The target was the bacterial protein uS9, a component of the small ribosomal subunit. The site was a largely helical surface with exposed hydrophobic side chains, flanked by lysines and arginines, and the binder was a 74-residue minibinder that met it with two helices.

Target sequence: MNTISGRRKEATAVVRLTKGTGVVTVNKKSIDEYFGRDVAKMIVRQPLVLTKNAEAYDVDAKVQGGGSFGQAGAIRLAISKALLEENPELRAELKKAGYLTRDSRVKERKKVGLKKARKSPQFSKR

Starting binder: MEELEEILEELYRIENEFAQILVELMEEVDKMGLSEEIAEKIRKIFVKLKRTFNKGHDKVSDEIEKMIEEEEEQ

Backbone model:
Amino acid sequence: MNTISGRRKEATAVVRLTKGTGVVTVNKKSIDEYFGRDVAKMIVRQPLVLTKNAEAYDVDAKVQGGGSFGQAGAIRLAISKALLEENPELRAELKKAGYLTRDSRVKERKKVGLKKARKSPQFSKR
Amino acid sequence: MEELEEILEELYRIENEFAQILVELMEEVDKMGLSEEIAEKIRKIFVKLKRTFNKGHDKVSDEIEKMIEEEEEQ
Repeated sequence: MNTISGRRKEATAVVRLTKGTGVVTVNKKSIDEYFGRDVAKMIVRQPLVLTKNAEAYDVDAKVQGGGSFGQAGAIRLAISKALLEENPELRAELKKAGYLTRDSRVKERKKVGLKKARKSPQFSKR
Repeated sequence: MEELEEILEELYRIENEFAQILVELMEEVDKMGLSEEIAEKIRKIFVKLKRTFNKGHDKVSDEIEKMIEEEEEQ
């Protein structure tokens, strides 16, 4: 299986899915050991639960940066992309749930770019 | 603090339930065998529903996450 990446806020995650029994490890620890908050664990499992694959794959995740919620979100995105690669039929479910996009984060970057565009006439002056 | 975490958990539970409902609705629409014109109109409505929900959910959940993380730094 290929490794698939995801990002949320300042966190970056890479995930590898393998056929298995539903074991989730994060940075060489079990998900329960790595994430102390139940909400963070729920976020990670959402795409697996939605697609009824919670016991079909083992997840090996590596994550860095950000806080625990950003890390959980980055892993969720990476798992969602990995599920899509494994089974393209899941595309509709994952897209409808919004687990394949970071729409609000992209929108914020666009606003920052507009502020720079307001300054850009000075830069683009040749 | 514990109340903020409970609210955040509920928001993510609601997100999961909303996602499940959207999937079920699209499955039912697919079973109807509608014309492509009508099916496309319905798909556009579902996209709007998803975007509207996600925008509100993400705005509120991001703010609560920030509040929890800021309290942990203090």

All structures and outcomes here were computed, with no measured affinities behind them. Each round edited the parent, the best binder up to that point, and was compared with it.

Round 1 made E65Y and E69D in the second helix. E65 had formed salt bridges with target R8 and K9, and both glutamates had rested against target F69. With these edits, the parent was predicted to remain the better binder. The variant could not be placed reliably. Losing the charge at 65 may have hurt, as may shortening residue 69.

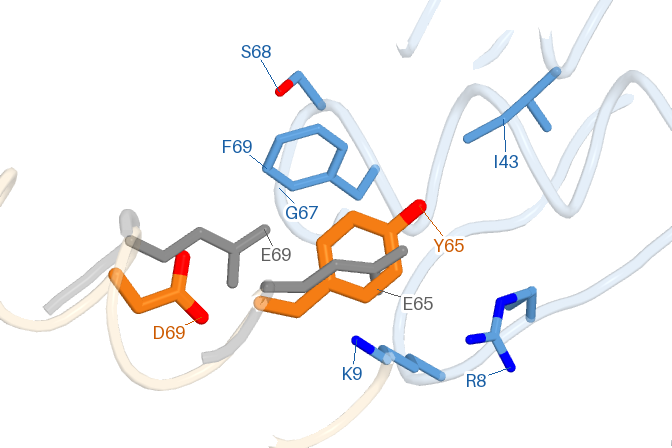
E65Y and E69D laid onto the parent's pose near target R8, K9 and F69, with old side chains gray, new ones orange and target residues blue. Dashes in these pictures mark polar contacts in a single prediction; a bond that most other predictions lack is treated as absent in the text.

Round 2 made N16F in the first helix, where the asparagine had only grazed target Q46 and Y99. The variant was predicted to gain affinity and became the parent. F16 lay against target Q46, V49 and L50, and the pose shifted, costing a few contacts, including the hydrogen bond from binder E15 to target Q46. Covering a hydrophobic patch with the ring probably outweighed those losses.

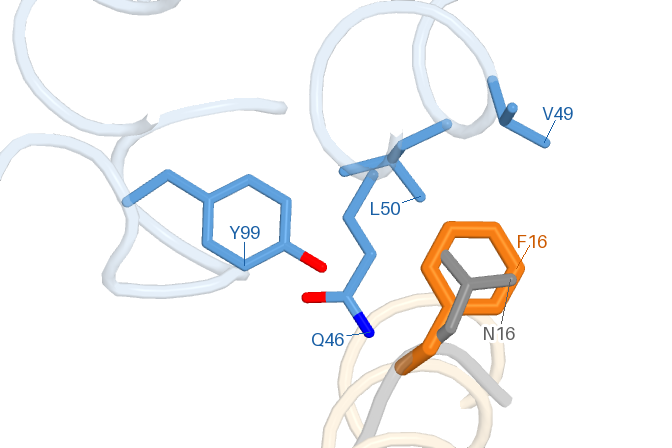
N16F with target Q46, V49, L50 and Y99.

Round 3 made L22F, at a leucine that now scarcely reached target K96. Following this edit, the binder was expected to bind about as tightly as the parent, which was kept. The ring met K96, but the pose moved, and binder K50 traded its hydrogen bond to the target K95 backbone for contact with A97. The changes may have cancelled.

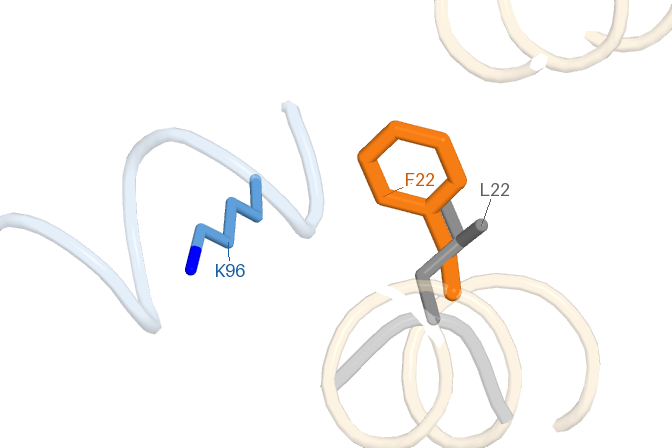
L22F with target K96.

Round 4 made Y12E. The tyrosine had covered target V39, M42 and I43, with a backbone hydrogen bond to Q46. The parent was predicted to outperform this variant, for which no dependable binding mode emerged. A carboxylate was probably a poor substitute for a ring on such a nonpolar surface.

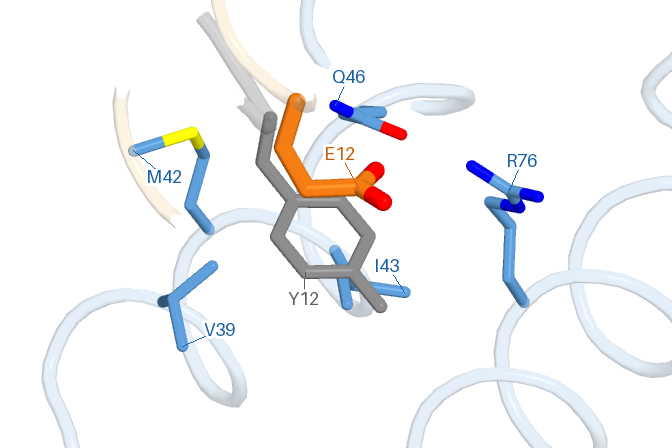
Y12E with target V39, M42, I43 and Q46.

Round 5 combined L8I, F16E, D62T and E65K. L8 had touched target V39 and F69, and F16 the V49/L50 patch, while D62 had paired with target R8 and K9, and E65 with K9. The variant was predicted to lose much affinity and was dropped. Its placement was uncertain. A charge on the hydrophobic patch and the loss of acids facing basic residues were both plausible causes, though neither was isolated.

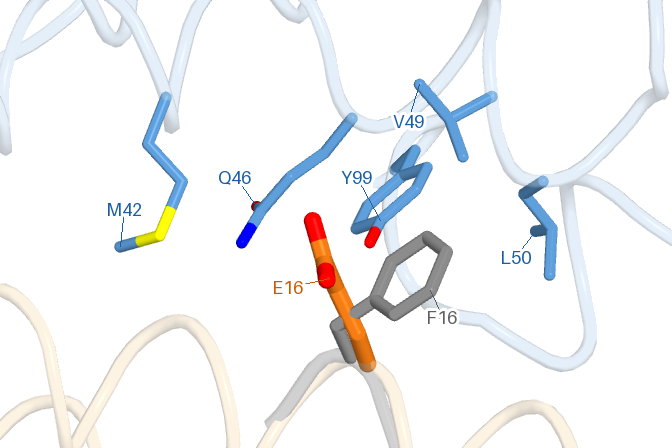
F16E laid onto the parent's pose near target Q46, V49 and L50.

Round 6 made E9N and R13M. E9 had touched target V39, and R13 had brushed target M42. Following these edits, the binder was predicted to bind less tightly, so the parent stayed. N9 still met V39 and M13 settled against M42, but a shift in pose brought binder E27 near target E93. Repulsion between those acids may have contributed.

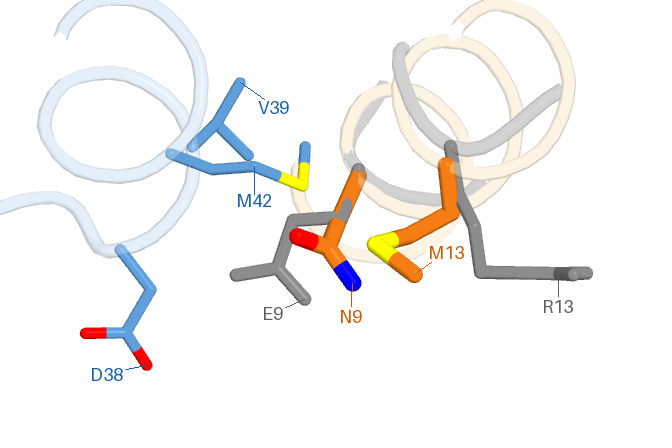
E9N and R13M with target D38, V39 and M42.

Round 7 paired E9Y, at the glutamate beside target V39, with M32A, which had no lasting target contact. With this pair, the parent was predicted to be outperformed, and both edits were carried forward. Y9 spread across target D38, V39 and M42, while A32 stayed off the interface. The broader aromatic contact was the likelier explanation, but it was not tested alone.

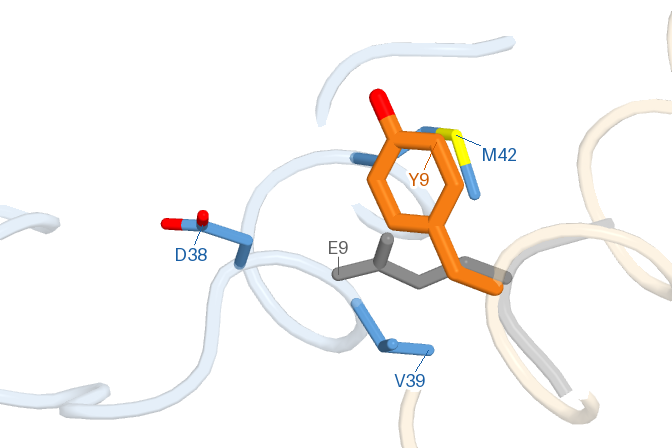
E9Y with target D38, V39 and M42.

Round 8 made E15N and F16W. E15 had formed salt bridges with target R76 and R102, and F16 had lain on target Q46, V49 and L50. The variant lost a great deal of predicted affinity and was set aside. No trustworthy complex was obtained. Either the missing charge or the bulkier ring could have been responsible.

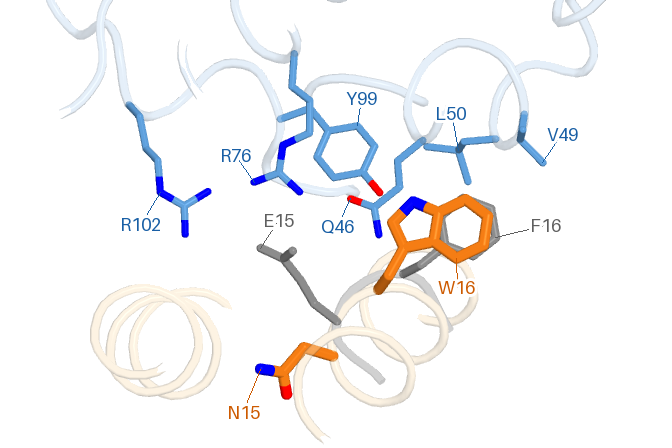
E15N and F16W laid onto the parent's pose near target Q46, V49, L50, R76 and R102.

Round 9 made E5F and E72P, at glutamates on opposite ends of the binder that had both paired with target R37. Following these edits, the binder was expected to bind far less tightly, and the parent was retained. The pose was unresolved. Both acidic partners of R37 were gone, and proline may also have disturbed the end of the second helix.

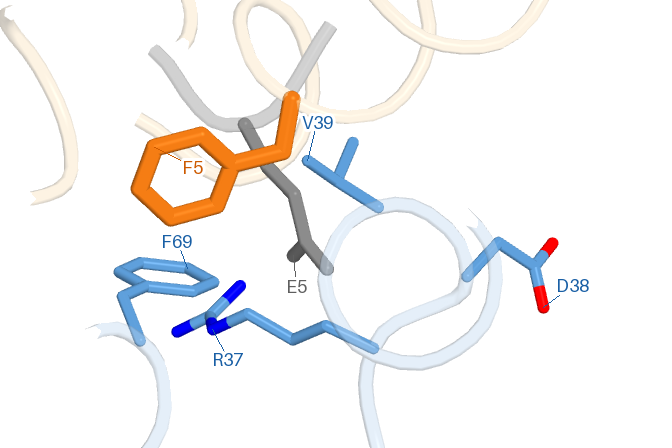
E5F with target R37, D38, V39 and F69.

Round 10 made V23I and N54H. V23 had touched target E93, and N54 had only skimmed target G98 and R102. With these edits, the parent was predicted to be surpassed, and the variant replaced it. I23 reached target L50 and K96 as well as E93, H54 hydrogen-bonded to the target A97 backbone, and binder L22 regained contact with K96. The longer aliphatic side chain and the new hydrogen bond could each have helped.

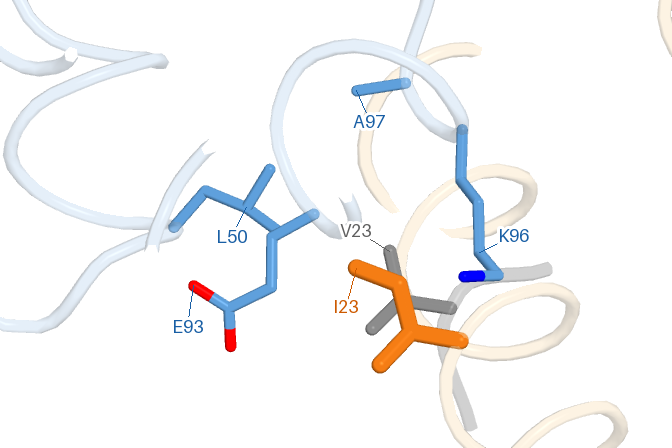
V23I with target L50, E93, K96 and A97.

Round 11 combined E5R, L8I, H57E and E69T. E5 had paired with target R37, L8 had touched target V39 and F69, and H57 had no regular partner. Binder E69 had met target G67 and F69 and hydrogen-bonded to the S68 backbone. The variant was predicted to lose affinity heavily and was discarded. It had no reliable pose. An arginine facing R37 was a likely liability, although the other edits could have contributed.

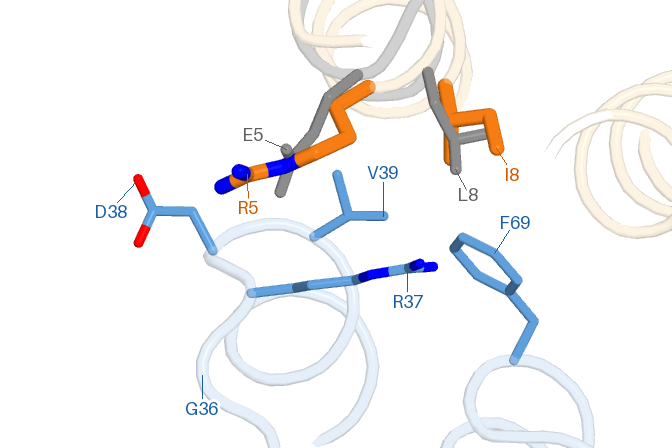
E5R and L8I with target R37, V39 and F69.

Round 12 made E15N alone, at the glutamate paired with target R76. Following this edit, the binder was predicted to bind much less tightly, and the parent stood. The variant could not be positioned with confidence. A shorter, neutral amide cannot form a salt bridge, which probably explained the loss. This edit could also have accounted for round 8, leaving tryptophan at 16 unjudged.

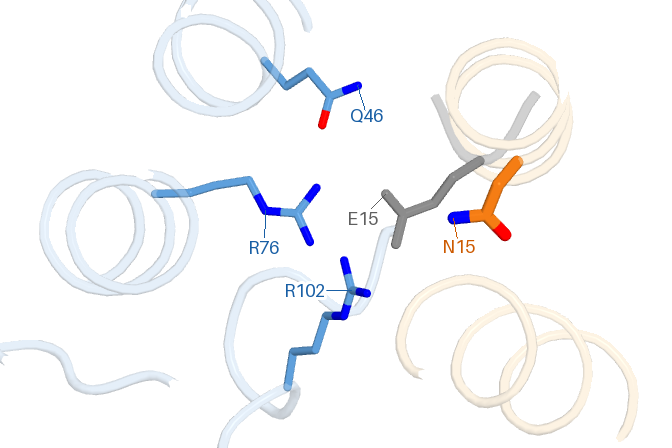
E15N laid onto the parent's pose near target Q46, R76 and R102.

Round 13 combined Y9I, E15Q, H57D and D58W. Y9 had covered target D38, V39 and M42, E15 had paired with target R76, and H57 and D58 had no persistent partners. With these edits, the parent was predicted to remain by far the better binder. The binding mode was again uncertain. Glutamine kept the length of E15 but not its charge, so the result agreed with a need for the salt bridge, without isolating it.

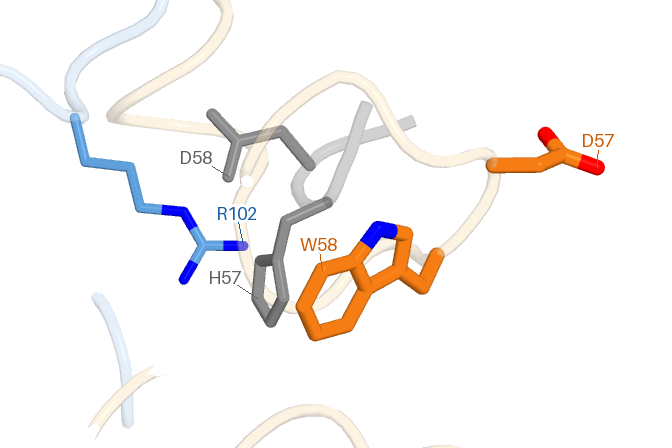
H57D and D58W laid onto the parent's pose near target R102.

Round 14 combined M26H, I38T, I64L and E73A. M26 had rested on target K96, and the others had made no sustained target contact. The variant was predicted to gain affinity and became the parent. H26 kept the K96 contact and the other edited residues stayed clear of the target. Elsewhere, binder D58 gained a hydrogen bond to target S104, while binder L22 left K96. The contacts did not clearly explain the gain.

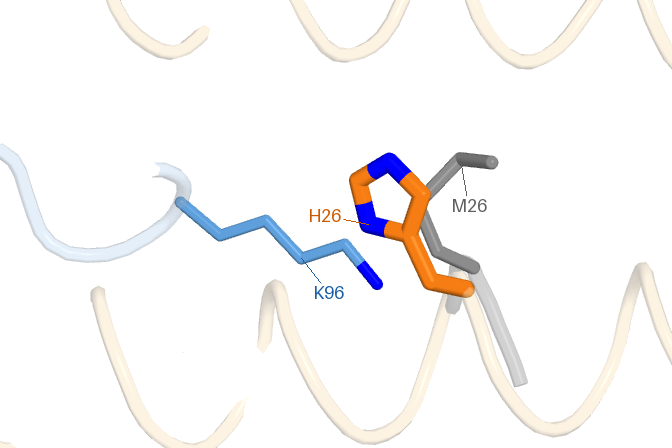
M26H with target K96.

Round 15 made Y12I and F16L, where the rings had covered target V39, M42 and I43, and target Q46, V49 and L50, respectively. Following these edits, the binder was predicted to bind far less tightly, and neither was kept. I12 retained the old contacts and also leaned on Q46, while L16 held only V49 and L50. Binder D58 lost its bond to target S104, and binder D62 its salt bridge to target K9. The smaller side chains probably filled the surface less well, despite touching much the same residues.

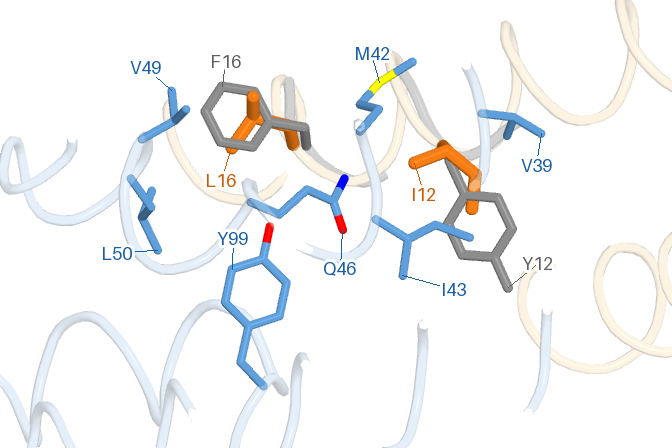
Y12I and F16L with target V39, M42, I43, Q46, V49 and L50.

Round 16 made V47D and K50R. V47 had no stable target contact, while K50 had lain against target K96 and hydrogen-bonded to the K95 backbone. With this pair, the parent was predicted to be roughly matched, and it was kept. D47 stayed off the interface, and R50 touched K96 without the hydrogen bond. Binder D58 lost its bond to target S104, but binder L22 and H54 met target K96 and A97, respectively, perhaps compensating.

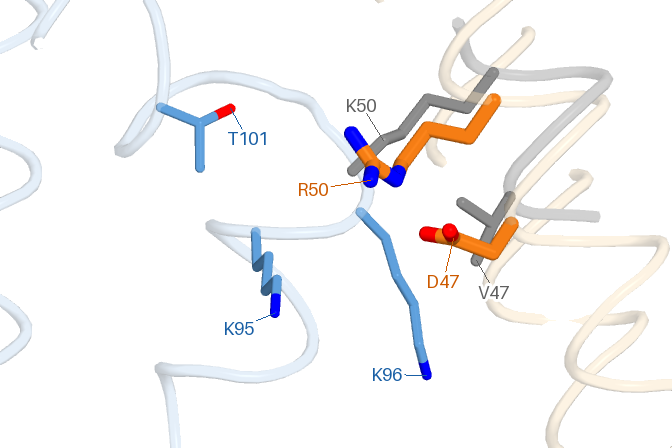
V47D and K50R with target K95, K96 and T101.

The best design came from round 14 and carried E9Y, N16F, V23I, M26H, M32A, I38T, N54H, I64L and E73A. It had a confidently modelled interface and was predicted to bind far better than the starting design.

Final binder: MEELEEILYELYRIEFEFAQILIELHEEVDKAGLSEETAEKIRKIFVKLKRTFHKGHDKVSDELEKMIEEEEAQ

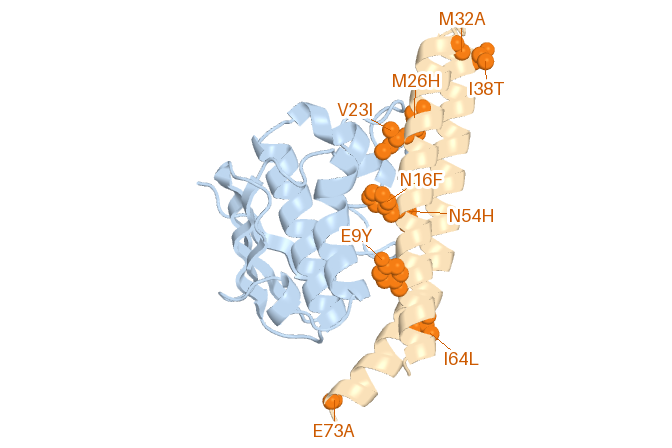
The final complex, with the target pale blue, the binder pale orange and side chains that differ from the start as orange spheres.

Overall, the predictions favored a row of aromatic side chains on the first helix. Binder Y9 and Y12 covered the target's V39/M42 surface and F16 its V49/L50 patch, with I23 extending the contact toward target K96. They also favored acids facing the basic rim, most clearly binder E15 against target R76. Evidence from combined edits supported keeping binder E5 and E72 for target R37, and D62 and E65 for target R8 and K9. Binder L8, I68 and E69 lay against target F69, though none was tested alone. Binder positions 22 and 50, beside target K96, tolerated the similar residues tried there. The changes to avoid were putting charge on the hydrophobic patches, shrinking the rings at 12 and 16 together, and neutralizing or reversing the acids at the rim.